# A nanobody against a bis(5'-nucleosyl)-tetraphosphatase

The surface this nanobody covers combines strands rich in hydrophobic side chains with a largely acidic stretch of helix and loop. It belongs to the asymmetrical bis(5'-nucleosyl)-tetraphosphatase of an unclassified Candidatus Peregrinibacteria organism. All structures and outcomes here are computed predictions, not laboratory measurements.

Target sequence: MSLILKTIGAILYRIENNQILYLLLQYPDKAWGFPKGIQDTGETFEQTAKREIWEETGIKKLELDTNHKFEFDYFCFYDGIKHHKFATLFLAKTEDKKVKISHEHLNFEWLNFEDALQKLTYDNNKRILKQAQEIIDKEKLGQ

Starting nanobody: DVQLVESGGGLVQPGGSLRLSCAASESIVSKITMAWYRQGPGEQRELVAVITSDGEIAYADSVKGRFTISRDNAKNMVYLLMSNLRPEDTAVYYCNRYHKGPWGQGTQVTVSS

Predicted starting complex, target first:
């Protein structure tokens, strides 16, 4: 029997010295991924993303890109229970670099694309990071 | 911040029953995924049961068939009914939002002959 969970979050990035840096968190199972968490009933996906980013990182000022969201599902084991997770991630920009991780996370890092790609644990997140980088690059060129 | 307060623990004989209660400081039980965890002496905290806002339930194998998680949205409460208790069920029991911290003080359950 698997527990079905809907999680929403963001590929959170900032720009420092003309370089894109992504925020990754280390979860209790030691996997590295993007900030995300379980949707509360009555929230929109955008509301969940902003709340979970605030709760998990302390970052409140962010610019969600409602035109770009990434959806995927996967199975994992946690607490001896099989989970079937349906994830939705938005692309989100912040000017803030200070992070206060929530009690349940082990660590965080701001990483450039190459280092983030290597650090991410799961292939779905790696694929999505590549797509996010392409979108950000195109937006910079179209300015 | 939502505060969650556990109660209902105590000393019980093997084969006995207890009902644990989790009171939330806000009317949010119907909106969030709630869980019971336990931590025995010298052990890591482990999941006991989960109830999602849309009514999905999961149990750890060690308690399946003996424990029942439930929710009363009108009272803003989550319960854990524990039946056929065994000495290895001795632990501090915690309720929380699933995959969230921090942790409260919990409620002690001691199963001893």

Numbering runs sequentially along each chain, without an antibody scheme. At the start, the binder's CDR1 lies by target I38 and T41, and CDR2 by L3, I4, I81 and T41. CDR3 reaches from the target's strands to its D40, E52, E55 and E104. Each step alters the working design, the best binder so far.

## Step 1: H99E

What does an acid do at CDR3 position 99?

Result: H99E ranks higher and is kept. The histidine rests against target Y78, whereas the glutamate forms a salt bridge with target K85. Pairing opposite charges probably accounts for the gain.

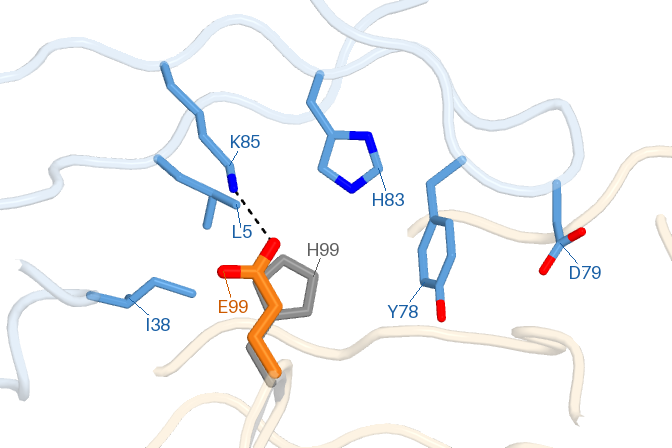
H99E near target Y78 and K85, with the old side chain gray, the new one orange and target residues blue. Dashes in these pictures mark polar contacts in a single prediction; some don't hold up in repeat predictions, and the text doesn't count them.

## Step 2: K31R

Does it matter which base occupies CDR1 position 31?

Result: K31R scores about level, so the working design stands. Both residues hydrogen-bond to target T41 backbone to backbone, a contact that needs no particular side chain.

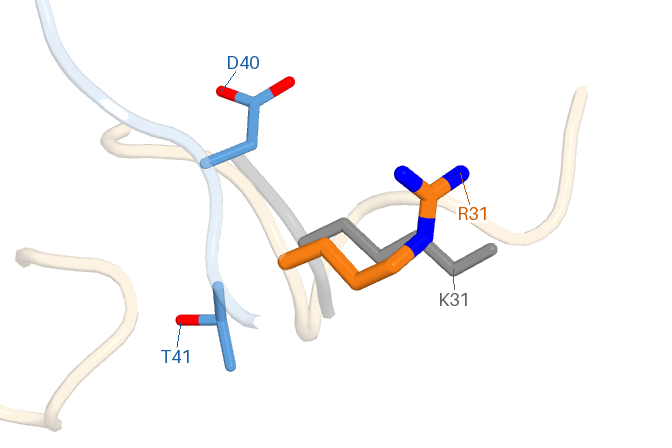
K31R beside target D40 and T41.

## Step 3: S30G, E56R and R97Q

How does the binder fare with one substitution in each CDR?

Result: The variant scores far below the working design, cannot be placed reliably and is dropped. Beforehand, binder S30 grazes target T41, binder E56 hydrogen-bonds to the backbone of target I4, and binder R97 pairs with target E55. Glutamine cannot make that salt bridge, but the blame cannot be apportioned.

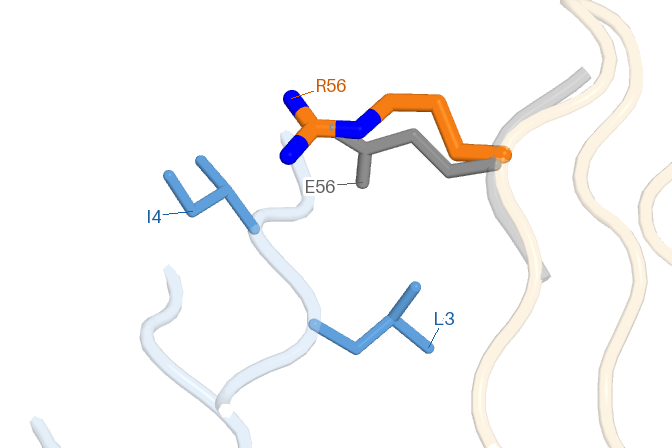
E56R near target L3 and I4.

## Step 4: K31R, M34V and E56L

What follows from two CDR1 substitutions and a leucine in CDR2?

Result: Predicted affinity rises, and all three are kept. Binder L56 trades a backbone hydrogen bond for hydrophobic contact with target I4. R31 keeps its bond to target T41 and now also leans against it, while position 34 has no steady contact either way. Binder K100 loses a salt bridge to target E104. Since K31R alone is neutral, leucine is a plausible contributor, though it is not isolated.

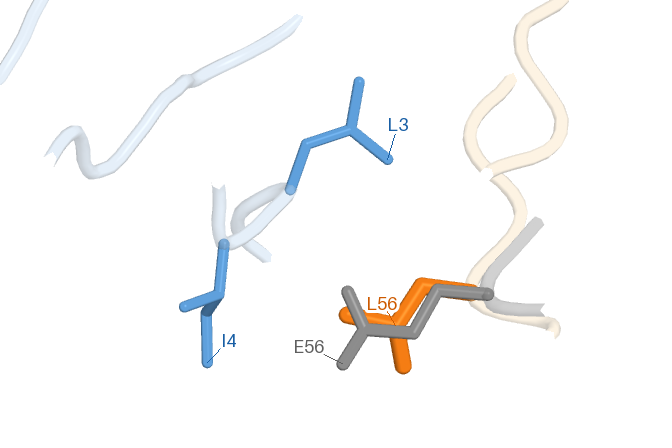
E56L beside target L3 and I4.

## Step 5: S53N

How does an amide compare with a hydroxyl at CDR2 position 53?

Result: S53N outperforms the working design in silico and replaces it. Both side chains hydrogen-bond to target T41. Asparagine's longer reach may suit that bond, but the contacts alone do not explain the gain.

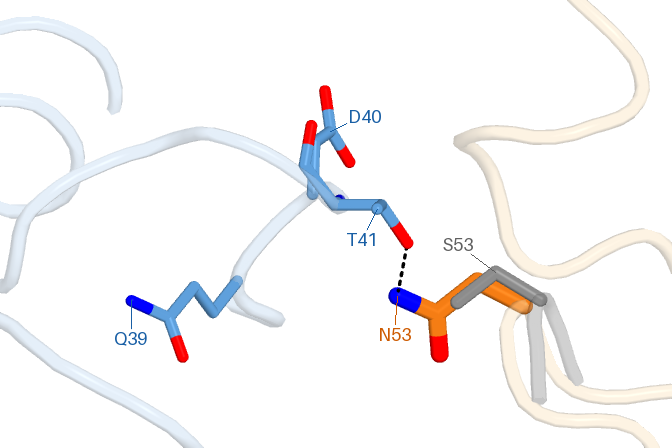
S53N near target Q39, D40 and T41.

## Step 6: K100N

What happens when CDR3 position 100 is made neutral?

Result: Predicted affinity falls with K100N, so lysine stays. It forms salt bridges with target E52 and E55, despite the like charge of target R51 nearby. Asparagine offers only a hydrogen bond to E55. The lost charge pairing apparently outweighs a new contact between binder E99 and target I38.

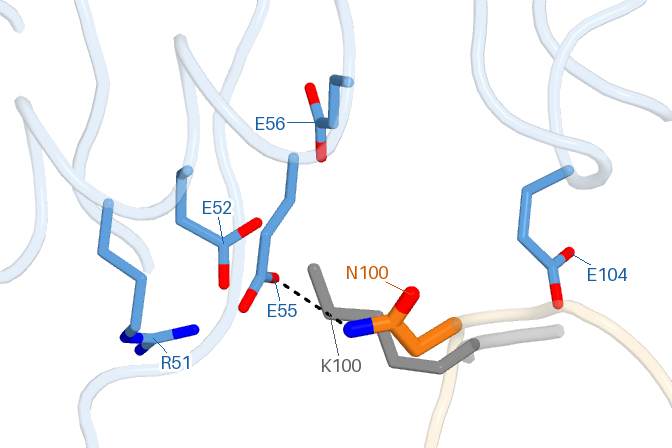
K100N among target R51, E52, E55, E56 and E104.

## Step 7: S30R, I32K and Y98W

What comes of two bases in CDR1 and a larger ring in CDR3?

Result: This combination ranks far lower, has no dependable binding geometry and is discarded. Binder S30 and I32 originally only skim target T41 and D40, respectively. Y98 is more engaged, lying against target L5, I38 and H83 and hydrogen-bonding to H83. This step cannot separate the three effects.

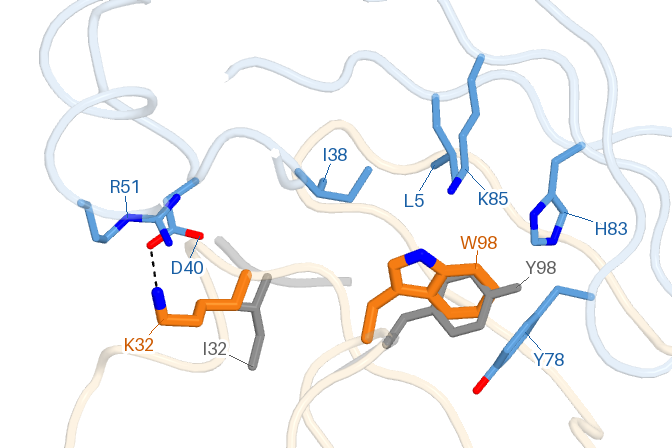
Y98W and I32K with target L5, I38, D40 and H83.

## Step 8: Y98W

What does the tryptophan do by itself?

Result: Y98W underperforms by a wide margin in silico and is not kept. It still meets target L5 and H83, adds L3 and Y78, and hydrogen-bonds to D79, but loses I38 and the hydrogen bond to H83. The larger ring may be too bulky to settle beside I38. This substitution could suffice to explain step 7.

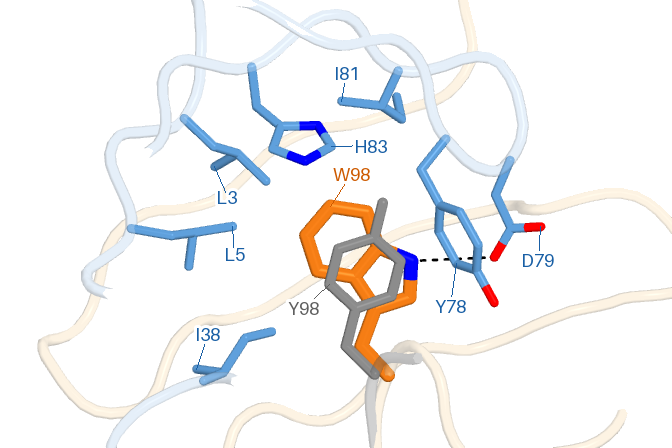
Y98W among target L3, L5, I38, Y78, D79 and H83.

## Step 9: S30R

And what does arginine alone do at CDR1 position 30?

Result: S30R ranks about the same and is left out. Either residue merely brushes target T41, suggesting a peripheral position.

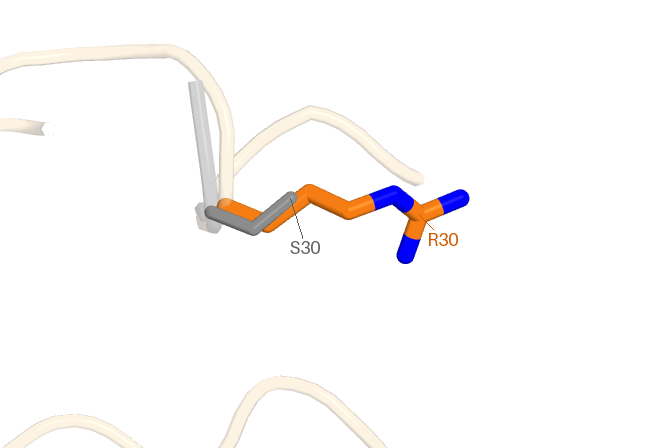
S30R, with no target residue close enough to draw.

## Step 10: A58W

How does a large aromatic side chain fare at CDR2 position 58?

Result: Predicted affinity falls sharply with A58W, and alanine stays. Both touch target L3 and I81, but with tryptophan binder L47 loses its contacts with target D79, and L56 leaves target I4. New contacts from binder N53, E99 and K100 to target T41, Y78 and E104, respectively, do not compensate. The bulk probably shifts the nanobody on the strands.

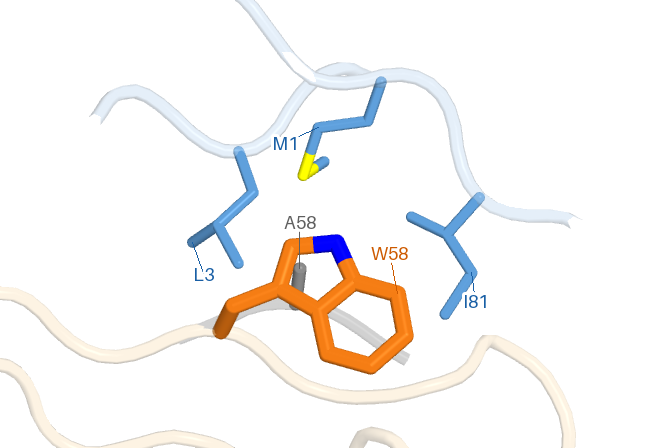
A58W beside target M1, L3 and I81.

## Step 11: G55D, L56S and E99M

What if CDR2 becomes more polar while CDR3 gives up an acid?

Result: The trio scores below the working design and is set aside. Binder position 55 has no steady contact before or after. S56 gives up target I4 and only grazes L3, while M99 touches target K85 without a salt bridge. Either loss could matter.

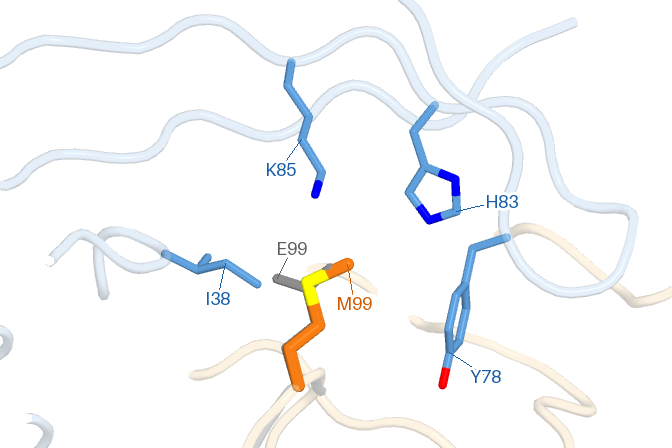
E99M near target I38, Y78, H83 and K85.

## Step 12: R97K and Y98L

How do two smaller side chains do in CDR3?

Result: The pair scores above the working design, and both are carried forward. Binder R97 by now has only slight contact with target E55, whereas K97 forms a salt bridge with target D40, though close to positive R51. L98 retains target L5 and I38 without H83, so the tyrosine's hydrogen bond appears dispensable. Binder K100 also regains target E104. Neither substitution can be credited alone.

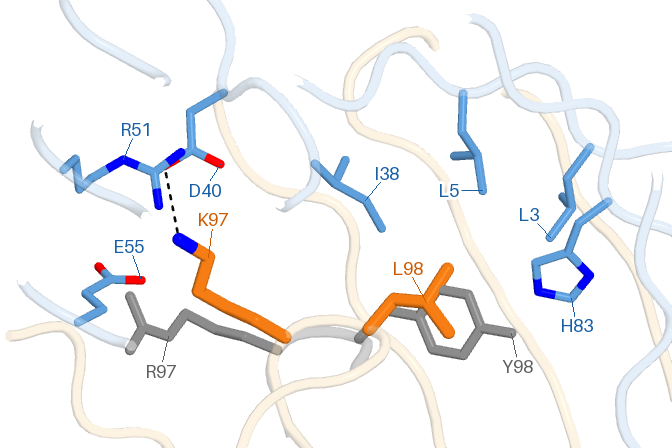
R97K and Y98L with target L5, I38, D40, R51, E55 and H83.

## Step 13: A58L and K97S

What is the effect of enlarging position 58 and shortening position 97?

Result: The design ranks much lower, with no trustworthy placement, and is dropped. Binder A58 had been touching target L3, and K97 pairing with target D40. Crowding by leucine and loss of the charge are both plausible causes.

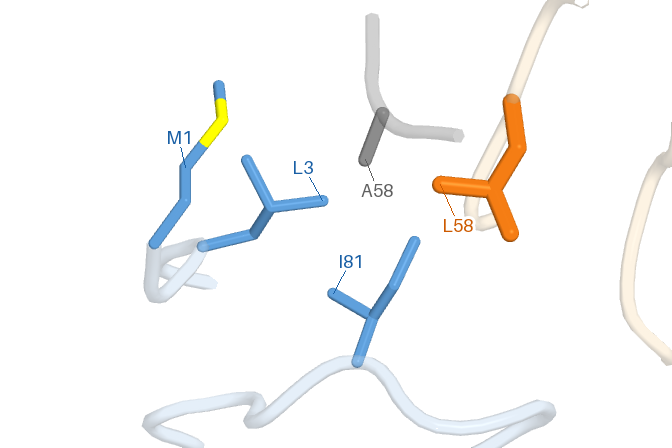
A58L near target M1, L3 and I81.

## Step 14: T33E and G101S

What about an acid in CDR1 together with a serine in CDR3?

Result: These substitutions underperform heavily in silico, leave the docking uncertain and are not adopted. Binder T33 lightly touches target L5 and I38, poor company for a charge. The backbone of binder G101 hydrogen-bonds to target E104, perhaps in a shape that favors glycine. Either could be responsible.

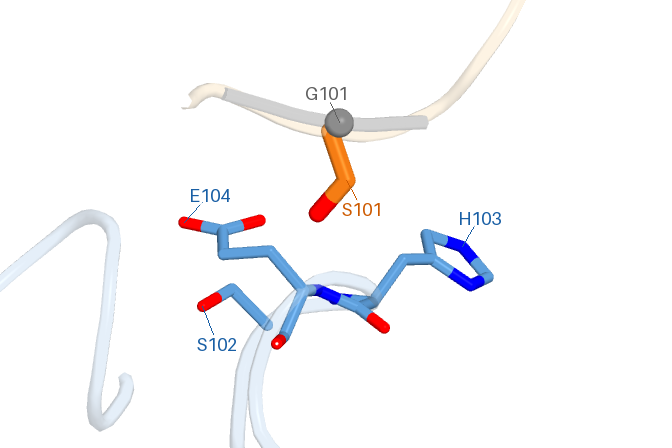
G101S, laid onto the earlier design's pose, near target S102, H103 and E104.

## Step 15: I32D

How does aspartate fare at CDR1 position 32?

Result: I32D scores far below the working design and lacks a credible pose, so isoleucine stays. It only skims target D40, which an aspartate might repel. Yet lysine here also belongs to a poor variant, so a hydrophobic side chain may instead be needed to shape the loop.

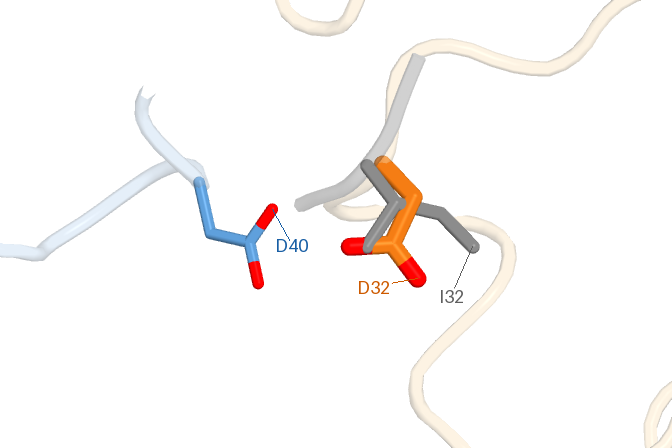
I32D beside target D40.

## Step 16: A58G, E99D and K100L

What follows from trimming positions 58 and 99 and placing leucine at 100?

Result: Predicted affinity falls steeply, no reliable complex emerges, and none is kept. Binder K100 had been bridging to target E52, E55, E56 and E104, which leucine cannot do. Glycine also removes the methyl beside target L3, and aspartate may fall short of target K85. Step 6 makes the lost lysine a likely contributor.

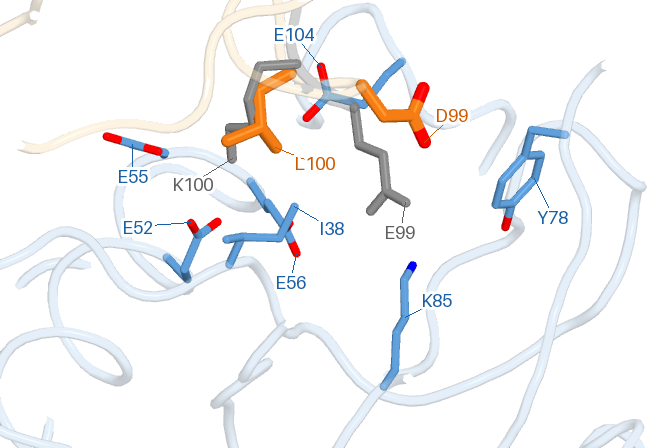
K100L and E99D, laid onto the earlier design's pose, near target E52, E55, E56, K85 and E104.

## Step 17: I57M

What does a more flexible hydrophobic residue do at CDR2 position 57?

Result: I57M scores roughly even, leaving the working design unchanged. Both side chains only brush target M1 and L3, so there is probably little to gain or lose.

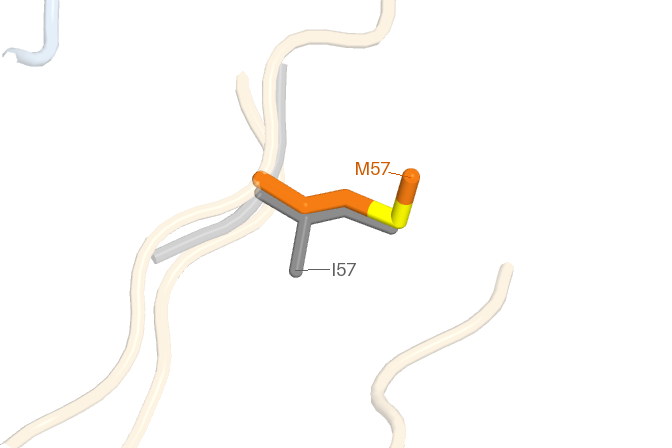
I57M, with no target residue near enough to draw.

## The best design

The design from step 12 is the overall best. It carries K31R, M34V, S53N, E56L, R97K, Y98L and H99E, scores far above the start, and has a confidently predicted interface.

Final sequence: DVQLVESGGGLVQPGGSLRLSCAASESIVSRITVAWYRQGPGEQRELVAVITNDGLIAYADSVKGRFTISRDNAKNMVYLLMSNLRPEDTAVYYCNKLEKGPWGQGTQVTVSS

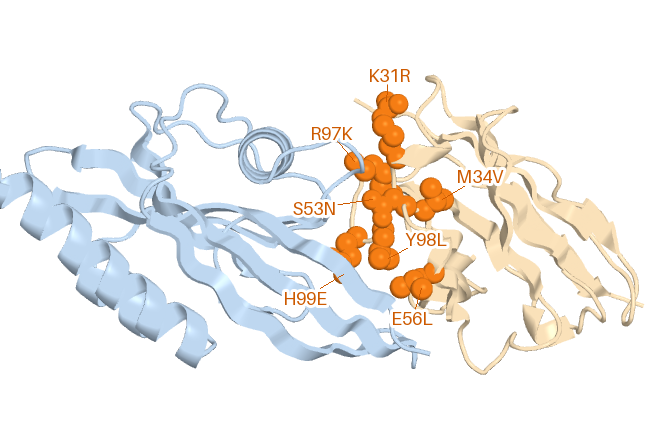
The final complex, with the target pale blue, the binder pale orange and side chains that differ from the start as orange spheres.

## What this target wants

The predictions favor matched charges in CDR3: binder K100 in the target's glutamate cluster, E99 against target K85 and, less directly tested, K97 by target D40. Binder G101 and P102 continue along target E104 and H103.

On the target's strands they favor modest aliphatic side chains: binder L98 against L5 and I38, L56 against I4, V50 and A58 against L3, and framework L47 against D79 and I81. Target T41 takes hydrogen bonds from binder N53 and the backbone of R31.

The predictions argue against tryptophan at binder position 58 or 98, aspartate at 32 and a neutral residue at 100. Uncharged residues at 97, T33E and G101S are also suspect, though they appear only in combinations.